Mutating an antibody Fv against a bacterial HMA domain-containing protein

The target was a bacterial HMA domain-containing protein: MKATLQIANQNFKGSQEVINRCLNRIMEVRVLEINLKEQIIAVDYAKPSVYERIKNELNSLGLAVGELEPLK

The starting Fv, numbered sequentially along each chain, was: VH: EVQLVQSGAEVKKPGASVKVSCKASGYTSTIYYVHWVRQAPGQGLEWIGGISTRLGLPFYRRKFQGRVTMTADTSTSTVYMELSSLRSEDTAVYYCARRDTEKDDRWYWGQGTLVTVSS VL: DVQVTQSPSSLSASVGDRVTITCRSSESVTGIDGENYLSWYLHKPGKAPQLLIYEGSKRLSGVPDRFSGSGSGTDFTLTISSLQPEDFATYYCQQYYQYPWTFGQGTKVEIK

This is the structural model for those sequences.
């Protein structure tokens, strides 16, 4: 399953590296792209419960997460 | 310098589909995003969505979800936007636009494509 | 969604006039970094939109210094200090704090 996560525009140092480390520790998640200037995080994940974990991890980092419906 | 060249004007009937192309002139090996914006006659600008050209992964404004499809062909440096189930209110000039990711927030815009939906 | 609303919708002015256009967002477009994620565009019929101001107040390279942007949070202003003949156009503010990116309804600046 692939999803494009929309984030609010934030500019704090190390955000991309921190996001990458936090998400890559989640089982069955692959980070496809992080582009903070375009406000996009693209992920590939195995099941809907993993998607909820991704959102929760980003929220805990202080990133306000908007979302599109996951692509099927 | 990158220029965006769009396909020509189109006239469509209600219920049809239209596919507008946006070709980057100039060589690019970098990952970039292309956005689509439209302006109906007498109206303001409206953001439709965008696509990561490296991933071929689109993201749409909710209003257009289910009617819009964006695709990328990296071999031709071309992005496409297809809008289906056309209505008269879809009559607009459609622009593709890309941000410069290296310096300031300068934008490169296509010349626009007029899509007219009439019976 | 963050909505942005411009005022006025149109105005008439003469060359040399000082013009002020305001933009108000329904939510703050200021990030935790203190940067303002709001742009101003100039748009003329038959042409692509032209970026003037980004990050609330930063003038794009090549834009004349008579254009200035100010404000923060929810309230932003574009000022043209001395209107020139080429400045008669429609102006849009645009927030890019979060998706969907939204434009104001536009302010048409016309010759008096």
């Amino acid at each position: 399953m692939k999803a494009t996560l929309q984030i609010a525009n934030q500019n704090f140092k190390g955000s991309q590296e921190v996001i990458n480390r936090c998400l890559n520790r989640i089982m069955e998640v692959r980070v496809l792209e992080i582009n903070l200037k375009e406000q996009i995080i693209a992920v590939d994940y195995a099941k809907p419960s993993v998607y909820e974990r991704i959102k929760n991890e980003l929220n805990s980092l202080g990133l306000a997460v908007g979302e599109l419906e996951p692509l099927k | 310098e990158v220029q965006l060249v769009q396909s020509g004007a189109e006239v469509k009937k209600p219920g049809a589909s239209v596919k507008v192309s946006c070709k980057a002139s100039g060589y690019t090996s970098t990952i970039y995003y292309v956005h689509w914006v439209r302006q109906a006659p007498g109206q303001g600008l409206e953001w439709i969505g965008g696509i990561s050209t490296r991933l071929g992964l689109p993201f749409y404004r909710r209003k257009f979800q289910g009617r819009v499809t964006m695709t990328a062909d990296t071999s031709t440096s071309t992005v496409y936007m297809e809008l289906s189930s056309l209505r008269s209110e879809d009559t607009a000039v459609y622009y593709c636009a890309r941000r410069d990711t290296e310096k300031d927030d300068r934008w490169y815009w296509g010349q626009g494509t007029l899509v007219t939906v009439s019976s | 969604d963050v909505q942005v609303t411009q005022s006025p919708s149109s105005l008439s002015a003469s060359v040399g006039d000082r013009v002020t256009i305001t933009c108000r967002s329904s939510e703050s477009v200021t990030g935790i970094d203190g940067e303002n994620y709001l742009s101003w565009y100039l748009h003329k019929p038959g042409k692509a939109p032209q970026l003037l101001i980004y990050e609330g107040s930063k003038r794009l390279s090549g834009v004349p210094d008579r254009f200035s942007g100010s404000g923060s949070g929810t309230d932003f202003t574009l000022t043209i200090s001395s209107l020139q003949p080429e400045d008669f156009a429609t102006y849009y503010c645009q927030q890019y704090y979060q998706y969907p990116w939204t434009f104001g309804q536009g302010t048409k600046v016309e010759i008096k």

Every structure and binding outcome here was predicted from a computer model, and none was measured.

Round 1. Light-chain Q98M replaced a CDR-L3 glutamine that rested against target A8. The mutant was a poorer predicted binder and was set aside. It could not be placed reliably on the target, so its contacts offered no explanation.

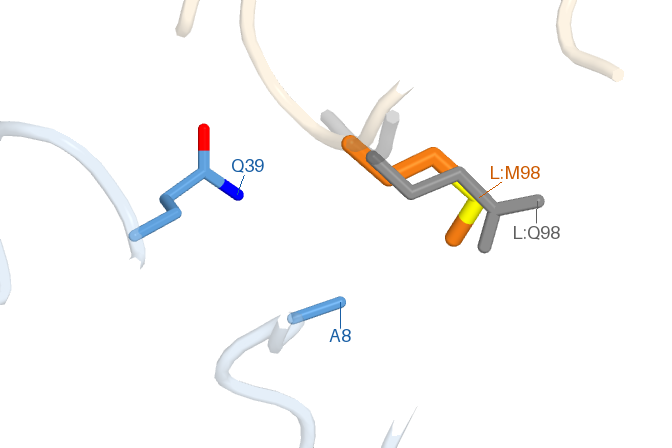
Light-chain Q98M near target A8 and Q39, with the old side chain gray, the new one orange and target residues blue. The close-ups each come from a single predicted structure, whose polar contacts are dashed; a bond that most other predictions lack is treated as absent in the text.

Round 2. Heavy-chain L57H changed a CDR-H2 leucine lying against target K2 and L71. Predicted affinity decreased, and the starting design remained the current lead. No dependable pose emerged, though polar histidine may have suited this contact less well than leucine.

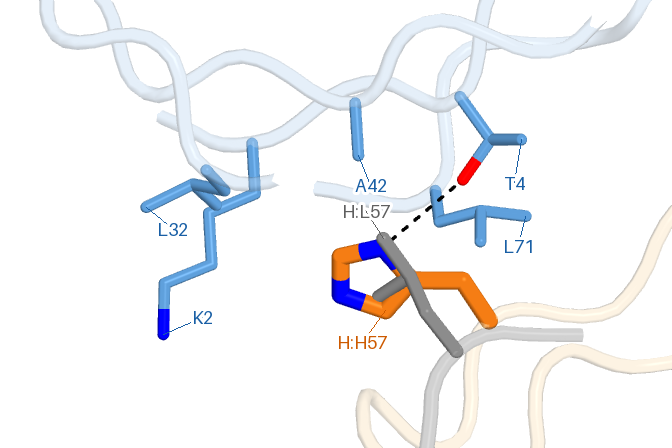
Heavy-chain L57H with target K2, T4, L32, A42 and L71.

Round 3. Heavy-chain I31S in CDR-H1 came with heavy-chain D104S in CDR-H3; the isoleucine had grazed target E33, and the aspartate target K37. The pair was predicted to strengthen binding and was carried forward. S31 now brushed target E38, S104 still brushed K37, and heavy-chain R99 gained a salt bridge to E38. The smaller side chains may have let that charge pair form, but neither mutation could be credited alone.

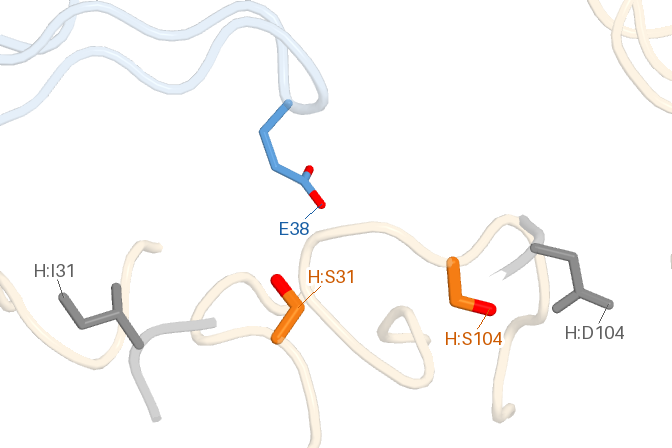
Heavy-chain I31S and D104S with target E38, the old binder laid onto the new pose.

Round 4. Heavy-chain R99G removed the CDR-H3 arginine side chain that paired with target E38 and lay against the like-charged target K37. Predicted affinity decreased sharply, and the mutation was dropped. The pose was uncertain, but losing the salt bridge and loosening the loop probably outweighed any relief from repulsion.

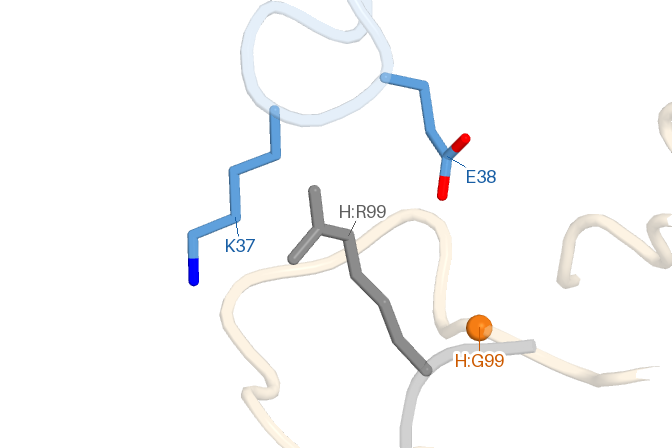
Heavy-chain R99G beside target K37 and E38.

Round 5. Light-chain Q98Y put an aromatic ring where glutamine met target A8. This was a far poorer predicted binder than the current lead, with no trustworthy pose. Since methionine had also lost ground, the position perhaps disfavored bulkier, more hydrophobic side chains.

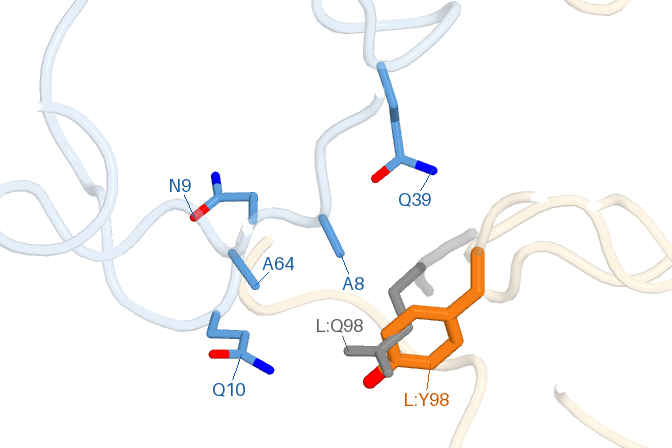
Light-chain Q98Y with target A8, N9, Q10, Q39 and A64.

Round 6. Heavy-chain R99D reversed the charge facing target K37 and E38. It was predicted to weaken binding greatly, so arginine stayed. The model settled on no clear arrangement. Aspartate might have complemented K37, but it could not replace the salt bridge and may have repelled E38.

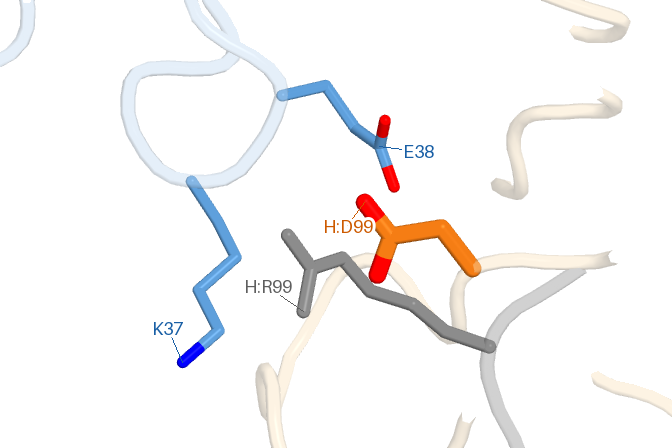
Heavy-chain R99D with target K37 and E38, the variant laid onto the earlier design's pose.

Round 7. Light-chain Y99L replaced a CDR-L3 tyrosine that pressed against target Q6 and Q39 and hydrogen-bonded to the backbone of target E38. Predicted affinity decreased steeply, and tyrosine was retained. The new contacts were unresolved, but leucine lacked both the broad ring and the hydroxyl, and either could have mattered.

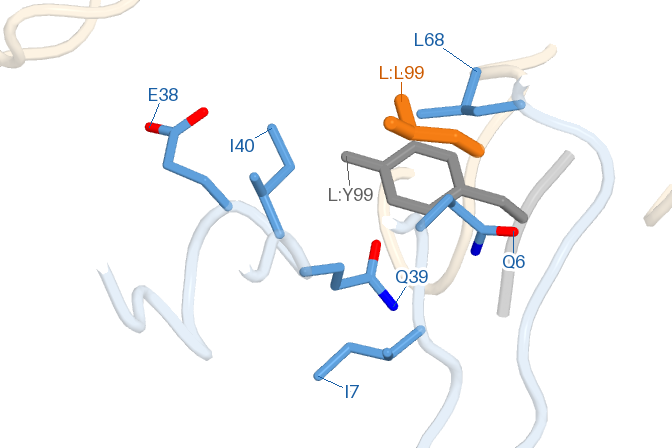
Light-chain Y99L among target Q6, I7, E38, Q39, I40 and L68.

Round 8. Heavy-chain F59P exchanged a CDR-H2 phenylalanine that covered the target's strand residues T4, Q6 and I40. The result was a much poorer predicted binder than the current lead and had no reliable placement. Proline presumably gave up the aromatic packing and may also have distorted the backbone.

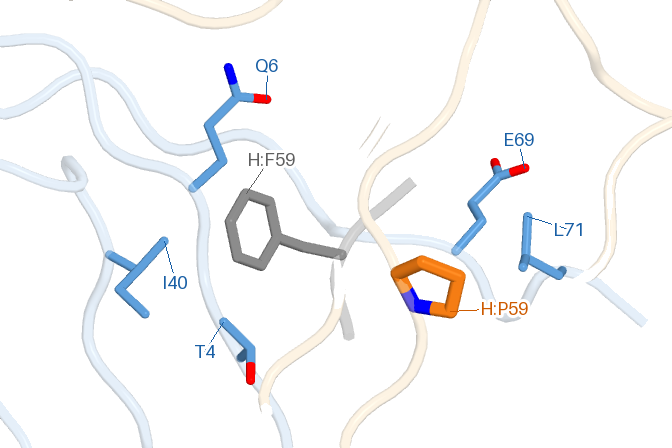
Heavy-chain F59P with target T4, Q6, I40, E69 and L71.

Round 9. Heavy-chain L55I altered a CDR-H2 contact with target L32 and E33, while heavy-chain D105W replaced a CDR-H3 aspartate salt-bridged to target K37. Together they were predicted to weaken binding, and neither was kept. I55 packed only against E33 and W105 merely skimmed K37, although heavy-chain S52 gained a hydrogen bond to E33. The lost salt bridge, the reduced packing or both could have been responsible.

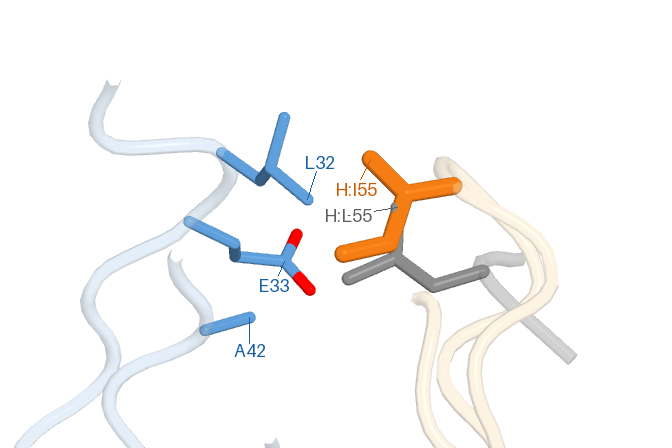
Heavy-chain L55I beside target L32, E33 and A42.

Round 10. Light-chain W101R replaced a CDR-L3 tryptophan that leaned on target Q39 and hydrogen-bonded to it. Predicted affinity increased, making this the current lead. Arginine kept a hydrogen bond to Q39, while the backbone of light-chain Y96 lost its own. Those contacts did not explain the gain, though positive charge near target E38 may have helped.

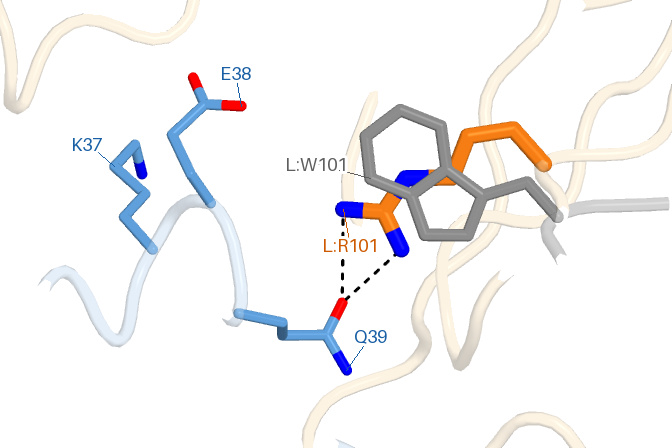
Light-chain W101R with target K37, E38 and Q39.

Round 11. Heavy-chain K103Q neutralized a CDR-H3 lysine in glancing contact with target K37. Predicted affinity was essentially unchanged, and the current lead stood. Glutamine touched K37 just as lightly, and light-chain Y37 picked up packing against target Q10. This peripheral charge apparently mattered little.

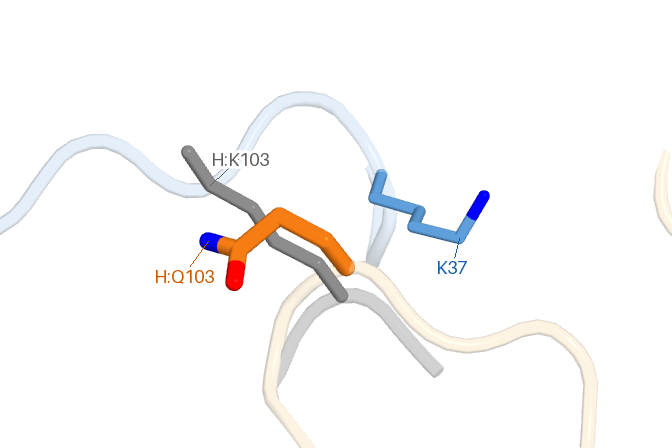
Heavy-chain K103Q near target K37.

Round 12. Light-chain I32S shortened a CDR-L1 side chain that sat against the target's loop residues Q10, N11 and K13. The mutant was a better predicted binder and became the current lead. Serine made only faint contacts along target N9 through K13. This largely polar loop may have accommodated a small hydroxyl group more readily than a branched hydrocarbon.

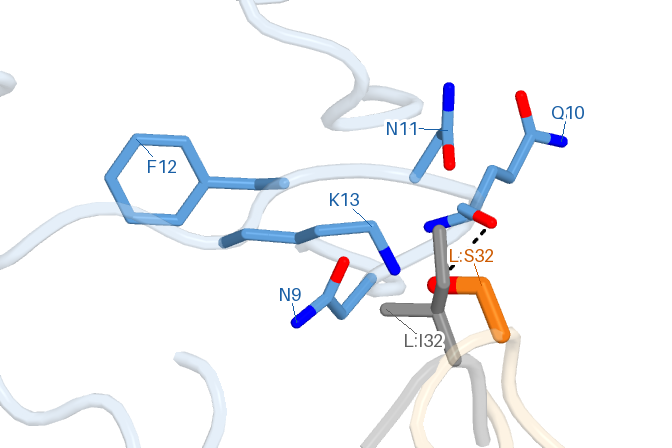
Light-chain I32S alongside target N9, Q10, N11, F12 and K13.

Round 13. Heavy-chain E102V swapped out a CDR-H3 glutamate hydrogen-bonded to target N35. It was predicted to weaken binding and was discarded. Valine found no lasting contact, and the charge of heavy-chain R99 no longer sat close to that of target K37. Placing a hydrophobic residue instead of an acid near this polar patch was a plausible cost.

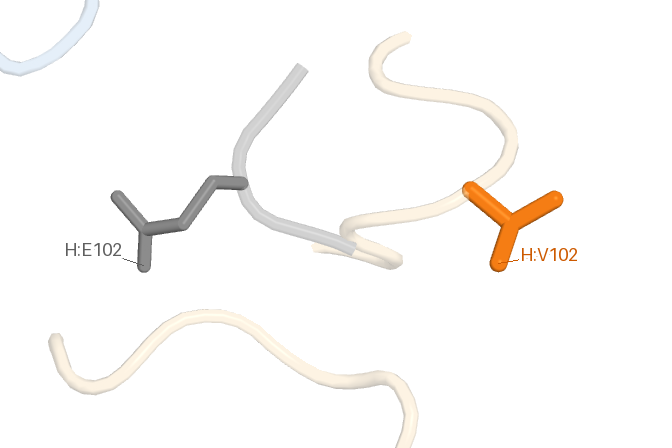
Heavy-chain E102V, the old binder laid onto the new pose, with no target residue near enough to draw.

Round 14. Heavy-chain R99Y substituted tyrosine for the arginine that adjoined target K37 and paired with target E38. Predicted affinity fell far below that of the current lead. Tyrosine still lay against K37, and heavy-chain L57 and P58 gained packing against target L71, but the salt bridge was gone. Together with glycine and aspartate, this suggested that the position needed a positive charge reaching E38.

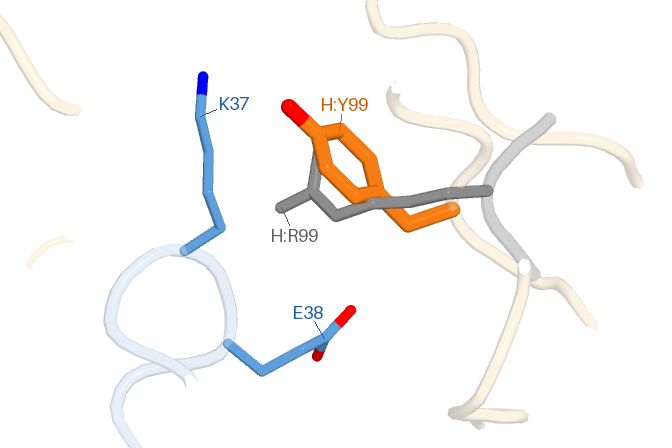
Heavy-chain R99Y beside target K37 and E38.

Round 15. Light-chain Y99R replaced the tyrosine that now contacted target Q6, Q39 and I40 and still hydrogen-bonded to the target E38 backbone. The mutant was a far poorer predicted binder and was not kept. Its pose was unresolved. With leucine also falling short, the site seemed to favor a flat ring and a hydrogen-bond donor in the same side chain.

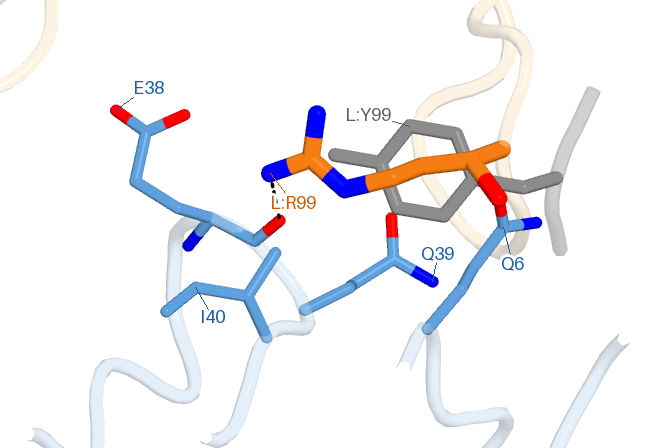
Light-chain Y99R with target Q6, E38, Q39 and I40.

Round 16. Heavy-chain E102D shortened the acidic side chain hydrogen-bonded to target N35. Predicted binding stayed about the same, so glutamate remained. Aspartate only grazed target N35 and K37, while light-chain R101 gained a hydrogen bond to the target E38 backbone. Compared with valine, this hinted that charge or polarity mattered more than the N35 bond itself, although the new bond may have compensated.

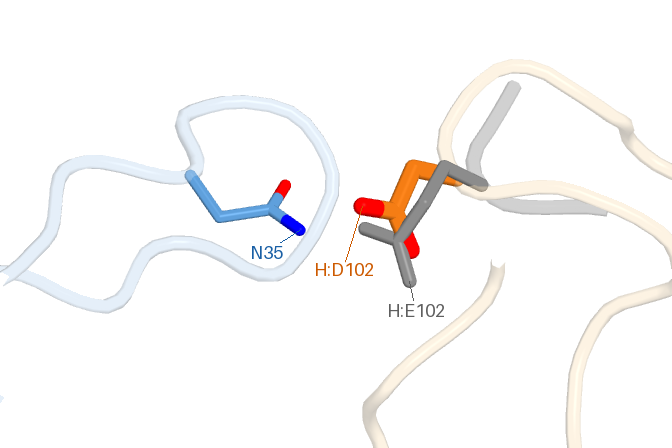
Heavy-chain E102D near target N35.

The best design overall came from round 12 and carried heavy-chain I31S and D104S with light-chain I32S and W101R. It was a far better predicted binder than the start, although confidence in its modelled interface was only moderate.

Its sequence was: VH: EVQLVQSGAEVKKPGASVKVSCKASGYTSTSYYVHWVRQAPGQGLEWIGGISTRLGLPFYRRKFQGRVTMTADTSTSTVYMELSSLRSEDTAVYYCARRDTEKSDRWYWGQGTLVTVSS VL: DVQVTQSPSSLSASVGDRVTITCRSSESVTGSDGENYLSWYLHKPGKAPQLLIYEGSKRLSGVPDRFSGSGSGTDFTLTISSLQPEDFATYYCQQYYQYPRTFGQGTKVEIK

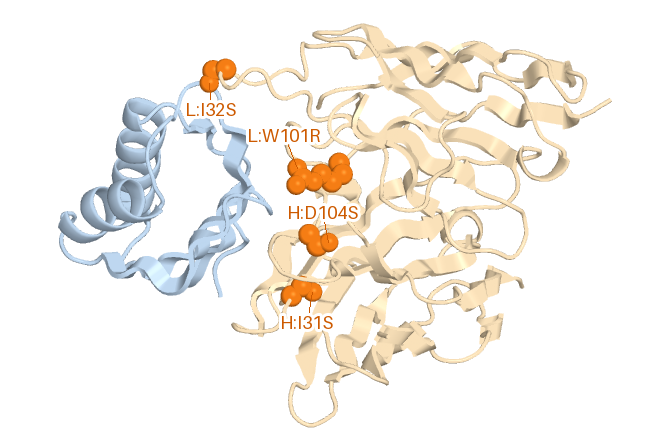
The whole final complex, with the target pale blue, the binder pale orange and side chains that differ from the start as orange spheres.

The predictions favored a binder built around the target's stretch from E33 to I40. On the heavy chain, that meant arginine at 99 for target E38, an acid at 102 near target N35, and possibly aspartate at 105 for target K37. Heavy-chain F59 and L57 supplied aromatic and aliphatic packing against the target's strands. Heavy-chain Y33, H35, S52 and R54 made polar contacts with target E33 or E38, but were never varied.

On the light chain, the predictions favored tyrosine at 99 against target Q6, Q39 and I40, arginine at 101 for target Q39, and glutamine at 98. Small polar residues suited the fringe: serine at light-chain 32 and, tested only as a pair, at heavy-chain 31 and 104. The changes to avoid, as modelled, were giving up the E38 salt bridge, removing the rings at light-chain 99 or heavy-chain 59, putting histidine at heavy-chain 57, and making light-chain 98 or heavy-chain 102 more hydrophobic.